Client: The target is YcgZ, a two-component-system connector protein from Pantoea.

Target sequence: MHNSGNRKPADRFRNHYASDEAEARAFNMGTVVYELIDSGTVISRKSVCCKLLARLERCESPEEEHLYFRMIRSLFGRH

Starting binder: SEREELLEKLEELVEKAKEAAEAGDMEALLEVLEELEEIIPELVPPEKREAYKKKFRKLKEQLAEEGDPAFALEIIAAIIPVVAMQ

Backbone model:
Amino acid sequence: MHNSGNRKPADRFRNHYASDEAEARAFNMGTVVYELIDSGTVISRKSVCCKLLARLERCESPEEEHLYFRMIRSLFGRH
Amino acid sequence: SEREELLEKLEELVEKAKEAAEAGDMEALLEVLEELEEIIPELVPPEKREAYKKKFRKLKEQLAEEGDPAFALEIIAAIIPVVAMQ
């Protein structure tokens, strides 16, 4: 049984992000994507944006608010 | 260890996906997704294994239908940390 030895599995990927904010942004995008898949919603820039807007409306901290706002901008400010 | 080897493979796949997206190479991005489909079940707890296989297969199909390399890269780069934290 391979239990409990998997603490901090994301440490290997932390070095790929410029900051803790960038890492948090990627994690939150990932959870949004999985939520969409579970609900059967087609994954698109629009459906991801809708999920982020809902999170933005319910967030309780300035850091989360900033995070979701930047993620939404990123979806539409790309080349 | 087996987990560390798999995590190193994930790091390589992220870099491979970045290169494919810069080249606009959707086929290479789909190959990355196929490799991820094999690795991700090995990184998640056994009780989540089948659910993650189904989620990732569905995600792969949706990204292939969309055909947007920049979006595919963004999604790939986002889901890997979630799996690695399991």

Consultant: Every structure and binding change discussed here is a computed prediction, unconfirmed by measurement.

Client: Claim: the Leu7Phe variant and the starting binder are predicted to bind about equally. True or false?

Consultant: True, so the starting binder stays the running best. In the binder's first helix, Leu7 rests against target Arg12. The larger phenylalanine keeps that contact and reaches target Pro9, while binder Tyr52 gains a hydrogen bond to target Asp38. The additions bring no clear predicted benefit.

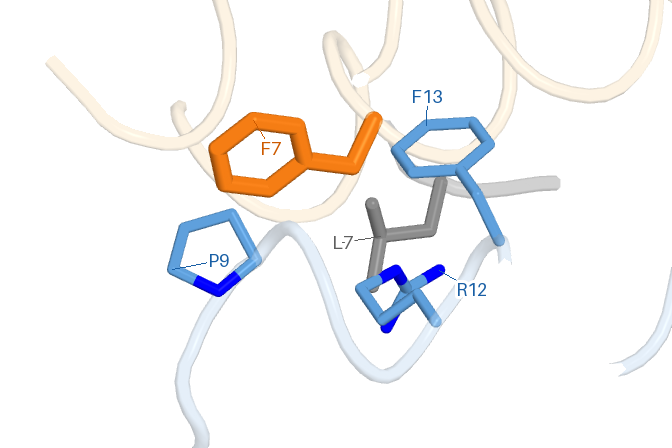
Leu7Phe beside target Pro9, Arg12 and Phe13, with the old side chain gray, the new one orange and target residues blue. Dashes in these pictures mark polar contacts in a single prediction; the discussion ignores those that don't recur across predictions.

Client: Do Glu8Leu, Glu11Ile and Phe71Ala together make predicted binding tighter or looser?

Consultant: Looser, and the variant has no reliable placement on the target. Binder Glu8 grazes target Arg12, Glu11 lies against Arg12 and Phe13, and Phe71, in the fourth helix, covers target Ile43, Ser44 and Arg45. Removing negative charge near an arginine could hurt, as could losing the ring, but these effects cannot be separated.

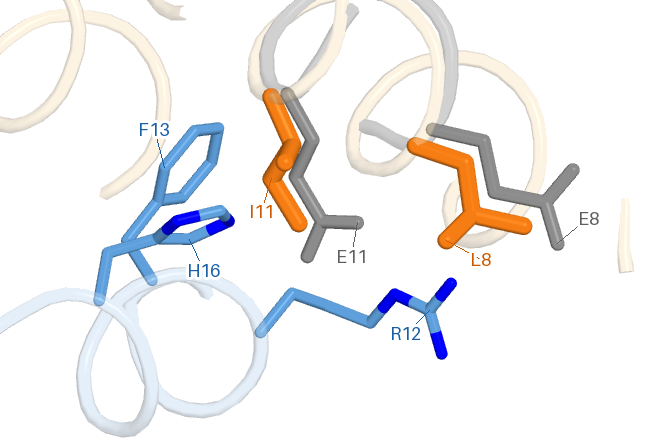
Glu8Leu and Glu11Ile laid onto the earlier pose, near target Arg12, Phe13 and His16.

Client: True or false: Ile75Phe weakens predicted binding.

Consultant: True. Binder Ile75, in the fourth helix, makes a hydrophobic contact with target Val33, and with phenylalanine the model finds no dependable arrangement. Both side chains are nonpolar, so the likely problem is the ring's size or shape.

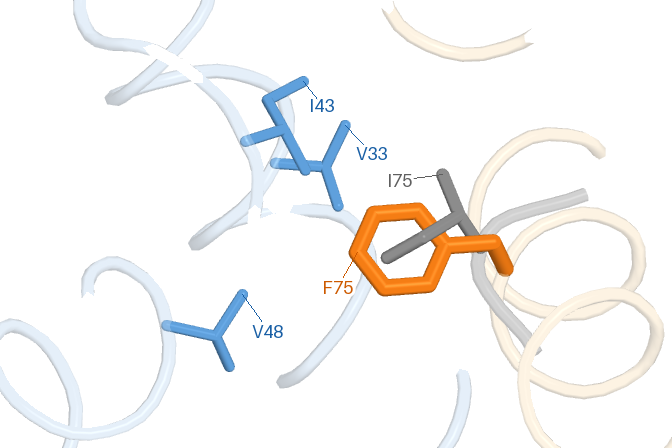
Ile75Phe with target Val33, Ile43 and Val48.

Client: Lys55Asn: good idea or bad idea for binding?

Consultant: Good idea. Predicted affinity rises greatly, and this becomes the running best. In the binder's third helix, Lys55 touches target Ile37 and forms a salt bridge with Asp38. Asparagine gives up the bridge, keeps Ile37, adds Ile43 and hydrogen-bonds to the target backbone at Thr41 and Ile43. Binder Lys58 also meets target Val42. A short, neutral amide seems well suited to the exposed backbone of this loop.

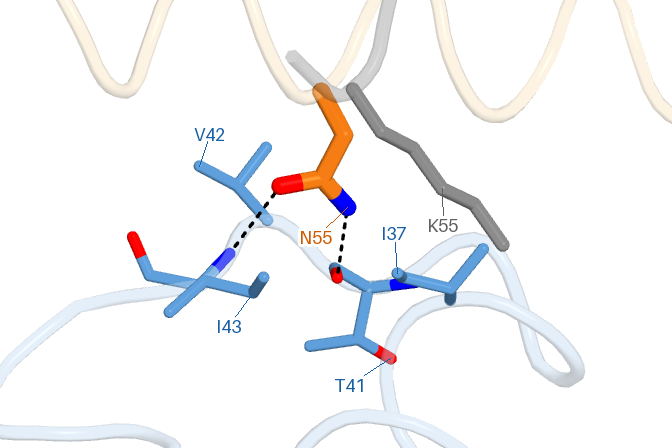
Lys55Asn with target Ile37, Thr41, Val42 and Ile43, the old binder laid onto the new pose.

Client: Claim: a variant with Glu15Ala, Lys58Arg and Ala78Gln is expected to bind about as well as the running best. True or false?

Consultant: False; it is predicted to bind far worse, with no trustworthy pose. In the running best, Glu15 brushes target His16, Lys58 touches target Val42, and Ala78 sits against target Met29. Glutamine may crowd a spot that fits alanine, though either other replacement could be responsible.

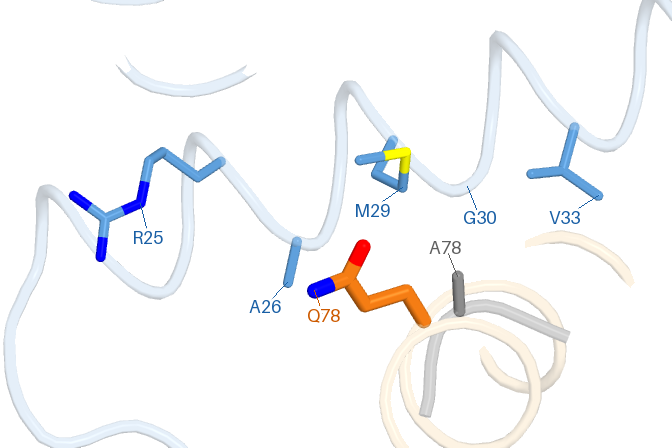
Ala78Gln with target Ala26, Met29, Gly30 and Val33.

Client: Does the model have Glu66Tyr binding more tightly or more loosely?

Consultant: Much more loosely. Glu66, in the binder's third helix, forms a salt bridge with target Arg45. Tyrosine lies against that arginine and hydrogen-bonds to it, but has no charge. Binder Lys58 also loses target Val42. Losing the charge pairing plausibly outweighs the gains, including a backbone hydrogen bond from binder Ala77 to target Tyr17.

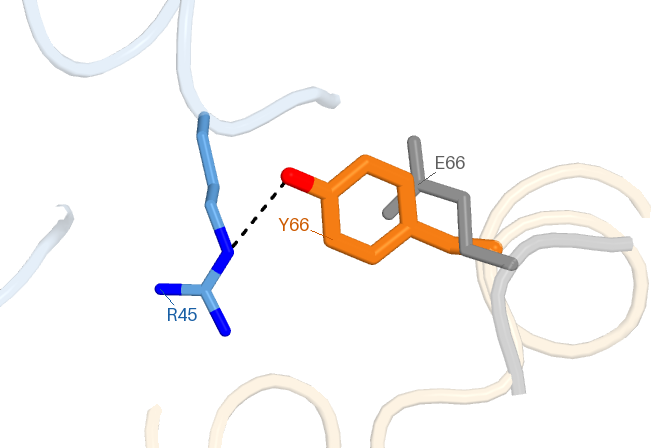
Glu66Tyr with target Arg45, the old binder laid onto the new pose.

Client: True or false: Val14Pro, Asn55Asp and Met85Gln together make a weaker predicted binder.

Consultant: True, far weaker. Binder positions 14 and 85 lose their contacts with target His16 and Pro9, respectively. Asp55 only skims target Ile37, without the loop hydrogen bonds, and binder Lys18 lets go of His16. Proline can disrupt a helix, and aspartate lacks asparagine's side-chain hydrogen-bond donor, so there are several possible causes.

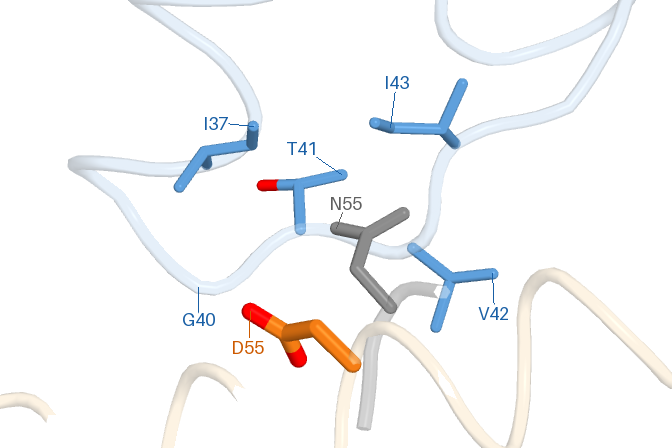
Asn55Asp with target Ile37, Thr41, Val42 and Ile43.

Client: Glu8Trp, Lys18Asn and Val82Phe: good idea or bad idea?

Consultant: Bad idea; predicted binding drops. Binder Trp8 contacts target Arg12 more fully than glutamate does, but Asn18 loses lysine's hold on target His16. Phe82 keeps valine's contact with target Tyr34 and loses Gly30, where a ring may be too bulky. Binder Asn55 also shifts its hydrogen bonding from the target loop to Ile37. New polar contacts with target Asp38 apparently fail to compensate.

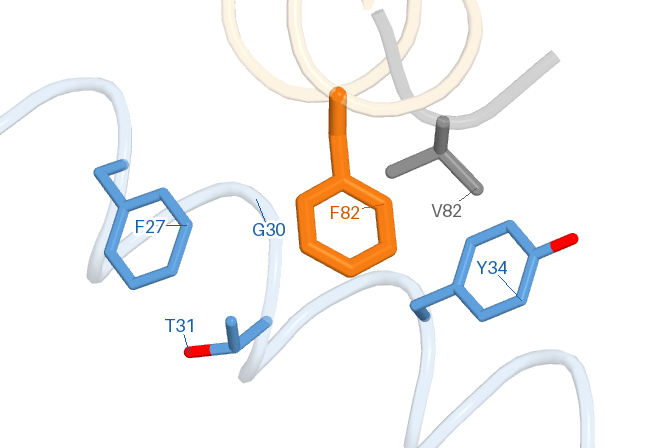
Val82Phe with target Phe27, Gly30, Thr31 and Tyr34.

Client: Claim: Glu4Ala, Asn55Leu and Val82Lys leave predicted binding about the same. True or false?

Consultant: False; it is far worse, and the binder's position becomes uncertain. Binder Glu4 has only a glancing contact with target Arg12. Leucine at 55 cannot make asparagine's side-chain hydrogen bonds, and lysine at 82 puts a charge where valine meets target Gly30 and Tyr34. Either could be costly, but neither is isolated.

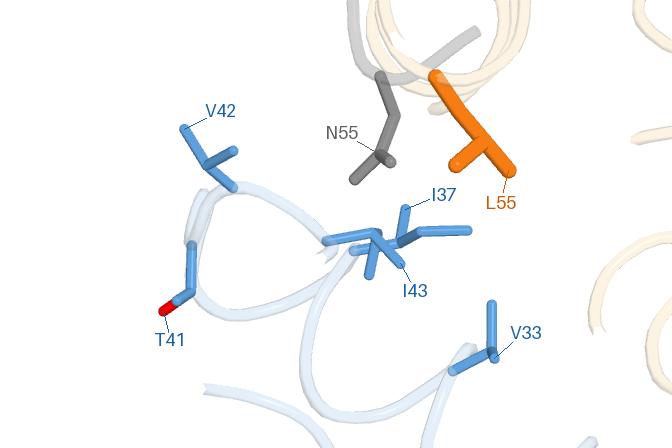
Asn55Leu with target Val33, Ile37, Thr41 and Ile43.

Client: Is Asn55Tyr expected to bind more tightly or more loosely than the running best?

Consultant: Far more loosely. Tyrosine still touches target Ile37 and Ile43 but loses the backbone hydrogen bonds. Binder Lys58 loses target Val42, and binder Glu66 its salt bridge to target Arg45, despite new contacts elsewhere. This single replacement suggests that covering the isoleucines is not enough, and that a small amide fits better.

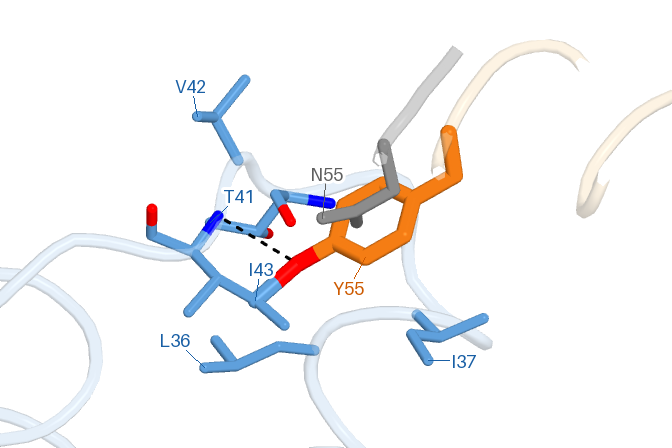
Asn55Tyr with target Ile37, Thr41, Val42 and Ile43.

Client: True or false: combining Gln62Lys, Asp68Gln and Ala78Lys weakens binding in the model.

Consultant: True, severely, and no convincing complex emerges. In the running best, Gln62 touches target Ser44, the loop residue Asp68 pairs with target Arg45, and Ala78 meets target Met29. The variant removes a negative charge and adds positive ones near an arginine-bearing surface. Repulsion is plausible, as is crowding at 78.

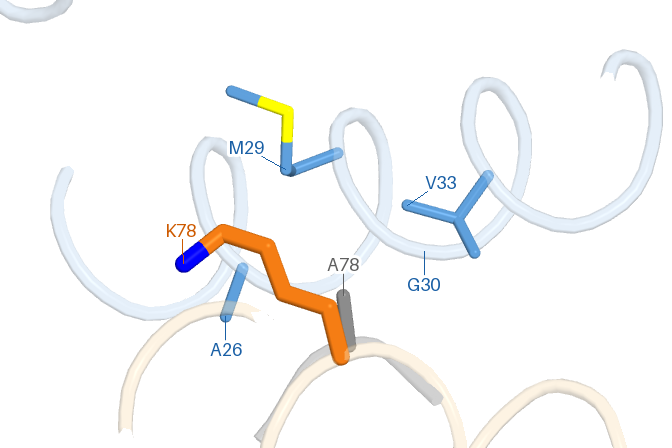
Ala78Lys with target Ala26, Met29, Gly30 and Val33.

Client: Phe71Val, Glu74Asp and Ala77Ile: good or bad for binding?

Consultant: Bad; predicted binding falls sharply, with no settled pose. All lie in the binder's fourth helix. Phe71 contacts target Arg45 and Leu75, Glu74 bridges to target Arg25 and touches Met29, and Ala77 grazes target Tyr17. Valine and aspartate shorten the reach, while isoleucine adds bulk. Any of these could matter.

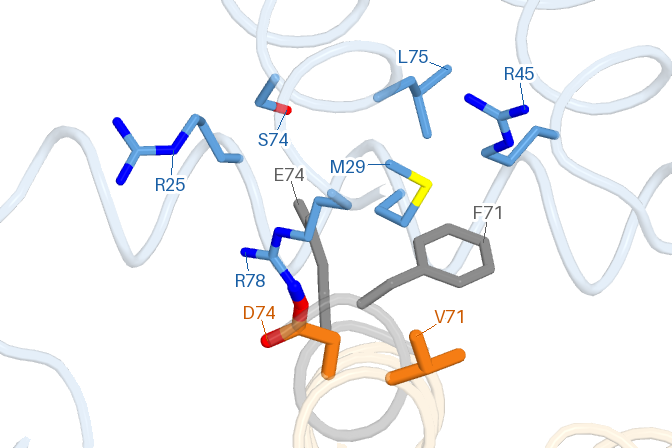
Phe71Val and Glu74Asp with target Arg25, Met29, Arg45 and Leu75.

Client: Claim: Phe71Thr and the running best have about equal predicted binding. True or false?

Consultant: False; the variant is far worse and cannot be placed with confidence. This isolates binder position 71. Small, polar threonine probably cannot replace the broad surface that phenylalanine presents to target Arg45 and Leu75.

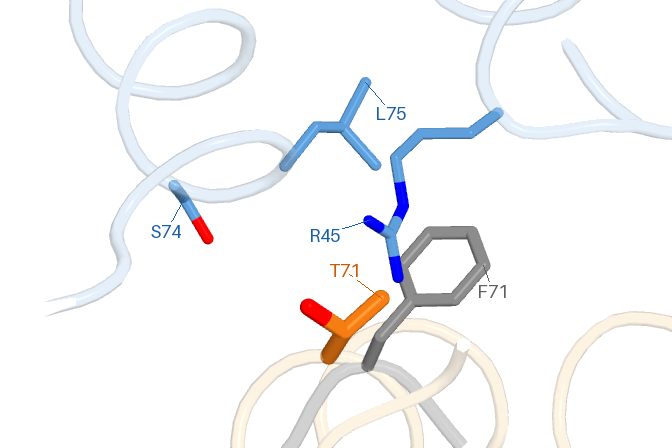
Phe71Thr with target Arg45, Ser74 and Leu75.

Client: Does Pro81Tyr tighten or loosen predicted binding?

Consultant: It tightens it, and joins Lys55Asn in the running best. Pro81, in the binder's fourth helix, touches target Phe13. Tyrosine instead reaches target Tyr17, Glu23, Ala26 and Phe27, hydrogen-bonding to Glu23. The binder's first helix trades contacts with target Arg12 and Phe13 for His16 and Tyr17. A ring with a polar tip appears to suit this aromatic patch, and removing proline may also steady the helix.

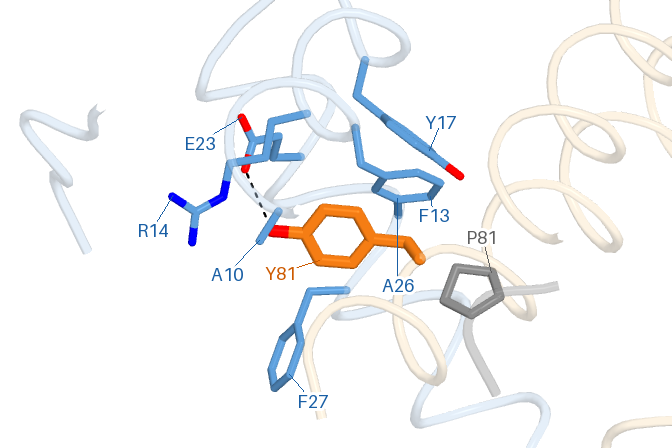
Pro81Tyr with target Phe13, Tyr17, Glu23, Ala26 and Phe27.

Client: True or false: Ala72Gly lowers predicted affinity.

Consultant: True. Neither residue at binder position 72 makes lasting contact with the target, yet the pose shifts. The first helix moves toward target Arg12 and Phe13, losing contacts with His16 and Tyr17. Direct contacts at 72 do not explain this; glycine's flexibility may loosen the fourth helix.

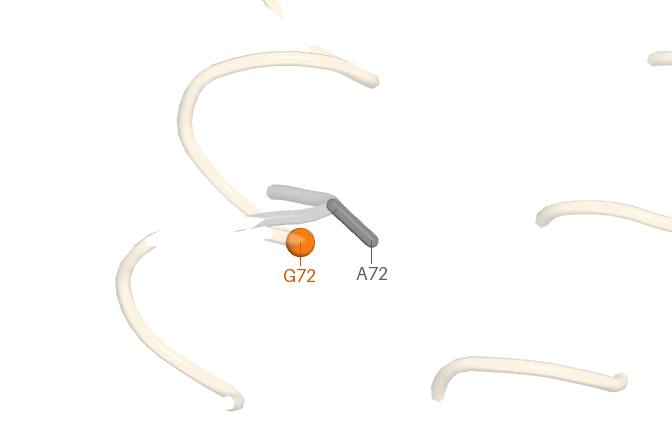
Ala72Gly, with no target residue close enough to be drawn.

Client: Leu7Phe, Tyr52Ser and Leu63Phe: good idea or bad idea?

Consultant: Good idea. Predicted affinity rises, and all three enter the running best. Binder Phe7 extends leucine's contact with target Pro9 to Ala10 and Phe13. Ser52 gives up tyrosine's contacts with target Tyr34, Ile37 and Asp38, and position 63 stays off the interface. Binder Leu10 regains target Phe13, and binder Gln62 hydrogen-bonds to the target's Ile43 backbone. Leu7Phe alone was neutral in the starting binder, so the credit remains with the combination.

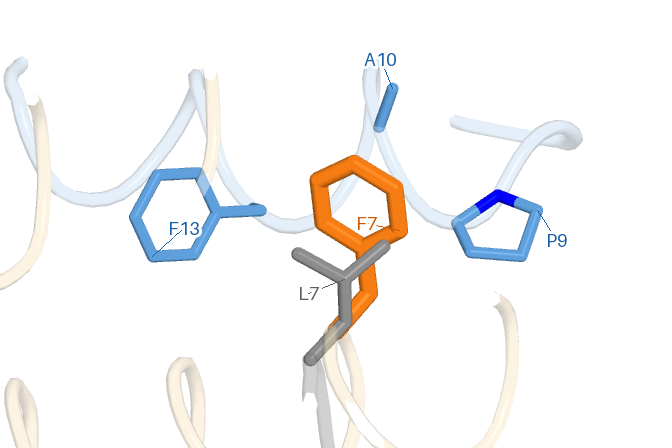
Leu7Phe with target Pro9, Ala10 and Phe13.

Client: Claim: Ile79Gly barely changes predicted binding. True or false?

Consultant: False; it becomes far worse, with no reliable pose. Binder Ile79 lies against target Val33. Glycine removes that hydrophobic side chain and favors helices poorly, so both the contact and the fourth helix may suffer.

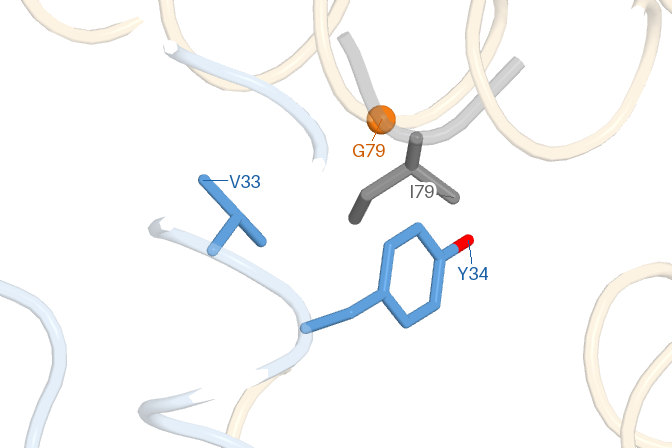
Ile79Gly with target Val33 and Tyr34.

Client: Is Phe71Leu predicted to bind more tightly or more loosely?

Consultant: Much more loosely. Binder Phe71 now spans target Ile43, Ser44, Arg45, Val48 and Leu75, whereas leucine keeps only Arg45 and Leu75. Binder Gln62 also loses its hydrogen bond to the target backbone. Hydrophobicity alone seems insufficient; the site appears to need the ring's breadth.

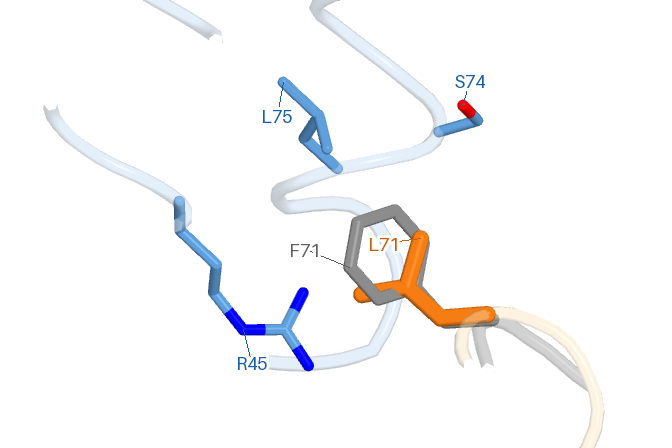
Phe71Leu with target Arg45, Ser74 and Leu75, the old binder laid onto the new pose.

Client: Which design comes out best overall?

Consultant: The one carrying Leu7Phe, Tyr52Ser, Lys55Asn, Leu63Phe and Pro81Tyr. It is predicted to bind far better than the starting binder, with a confidently modelled interface.

Final sequence: SEREELFEKLEELVEKAKEAAEAGDMEALLEVLEELEEIIPELVPPEKREASKKNFRKLKEQFAEEGDPAFALEIIAAIIYVVAMQ

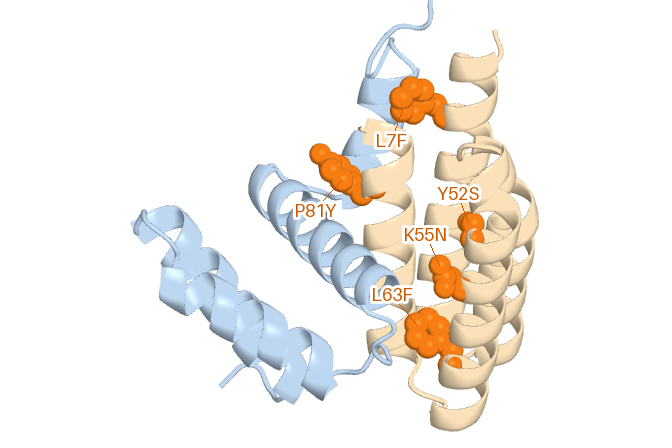
The whole final complex, with the target pale blue, the binder pale orange and side chains that differ from the start as orange spheres.

Client: What does this target want from a binder?

Consultant: The predictions favor a closely fitted fourth helix: Phe71 spread across target Ile43, Arg45, Val48 and Leu75, isoleucines at 75 and 79 against target Val33, and Tyr81 against target Tyr17 and Phe27, bonding to Glu23. Compact Ala78 and Val82 appear to suit the target surface around Met29 and Gly30, though they were changed only in combinations.

At binder position 55 they favor asparagine, although in the final model it only contacts target Ile37, with binder Gln62 supplying the hydrogen bond to the loop. The first helix covers target Pro9 and Phe13 with Phe7 and Leu10, and meets His16 with Glu11 and Lys18. Acidic binder residues pair with target arginines: Glu8 and Glu11 with Arg12, Asp68 with Arg45, and Glu74 with Arg25.

The predictions disfavor shrinking Phe71, placing the tested rings at 55, 66 or 75, and putting glycine at 72 or 79, even where the residue never touches the target.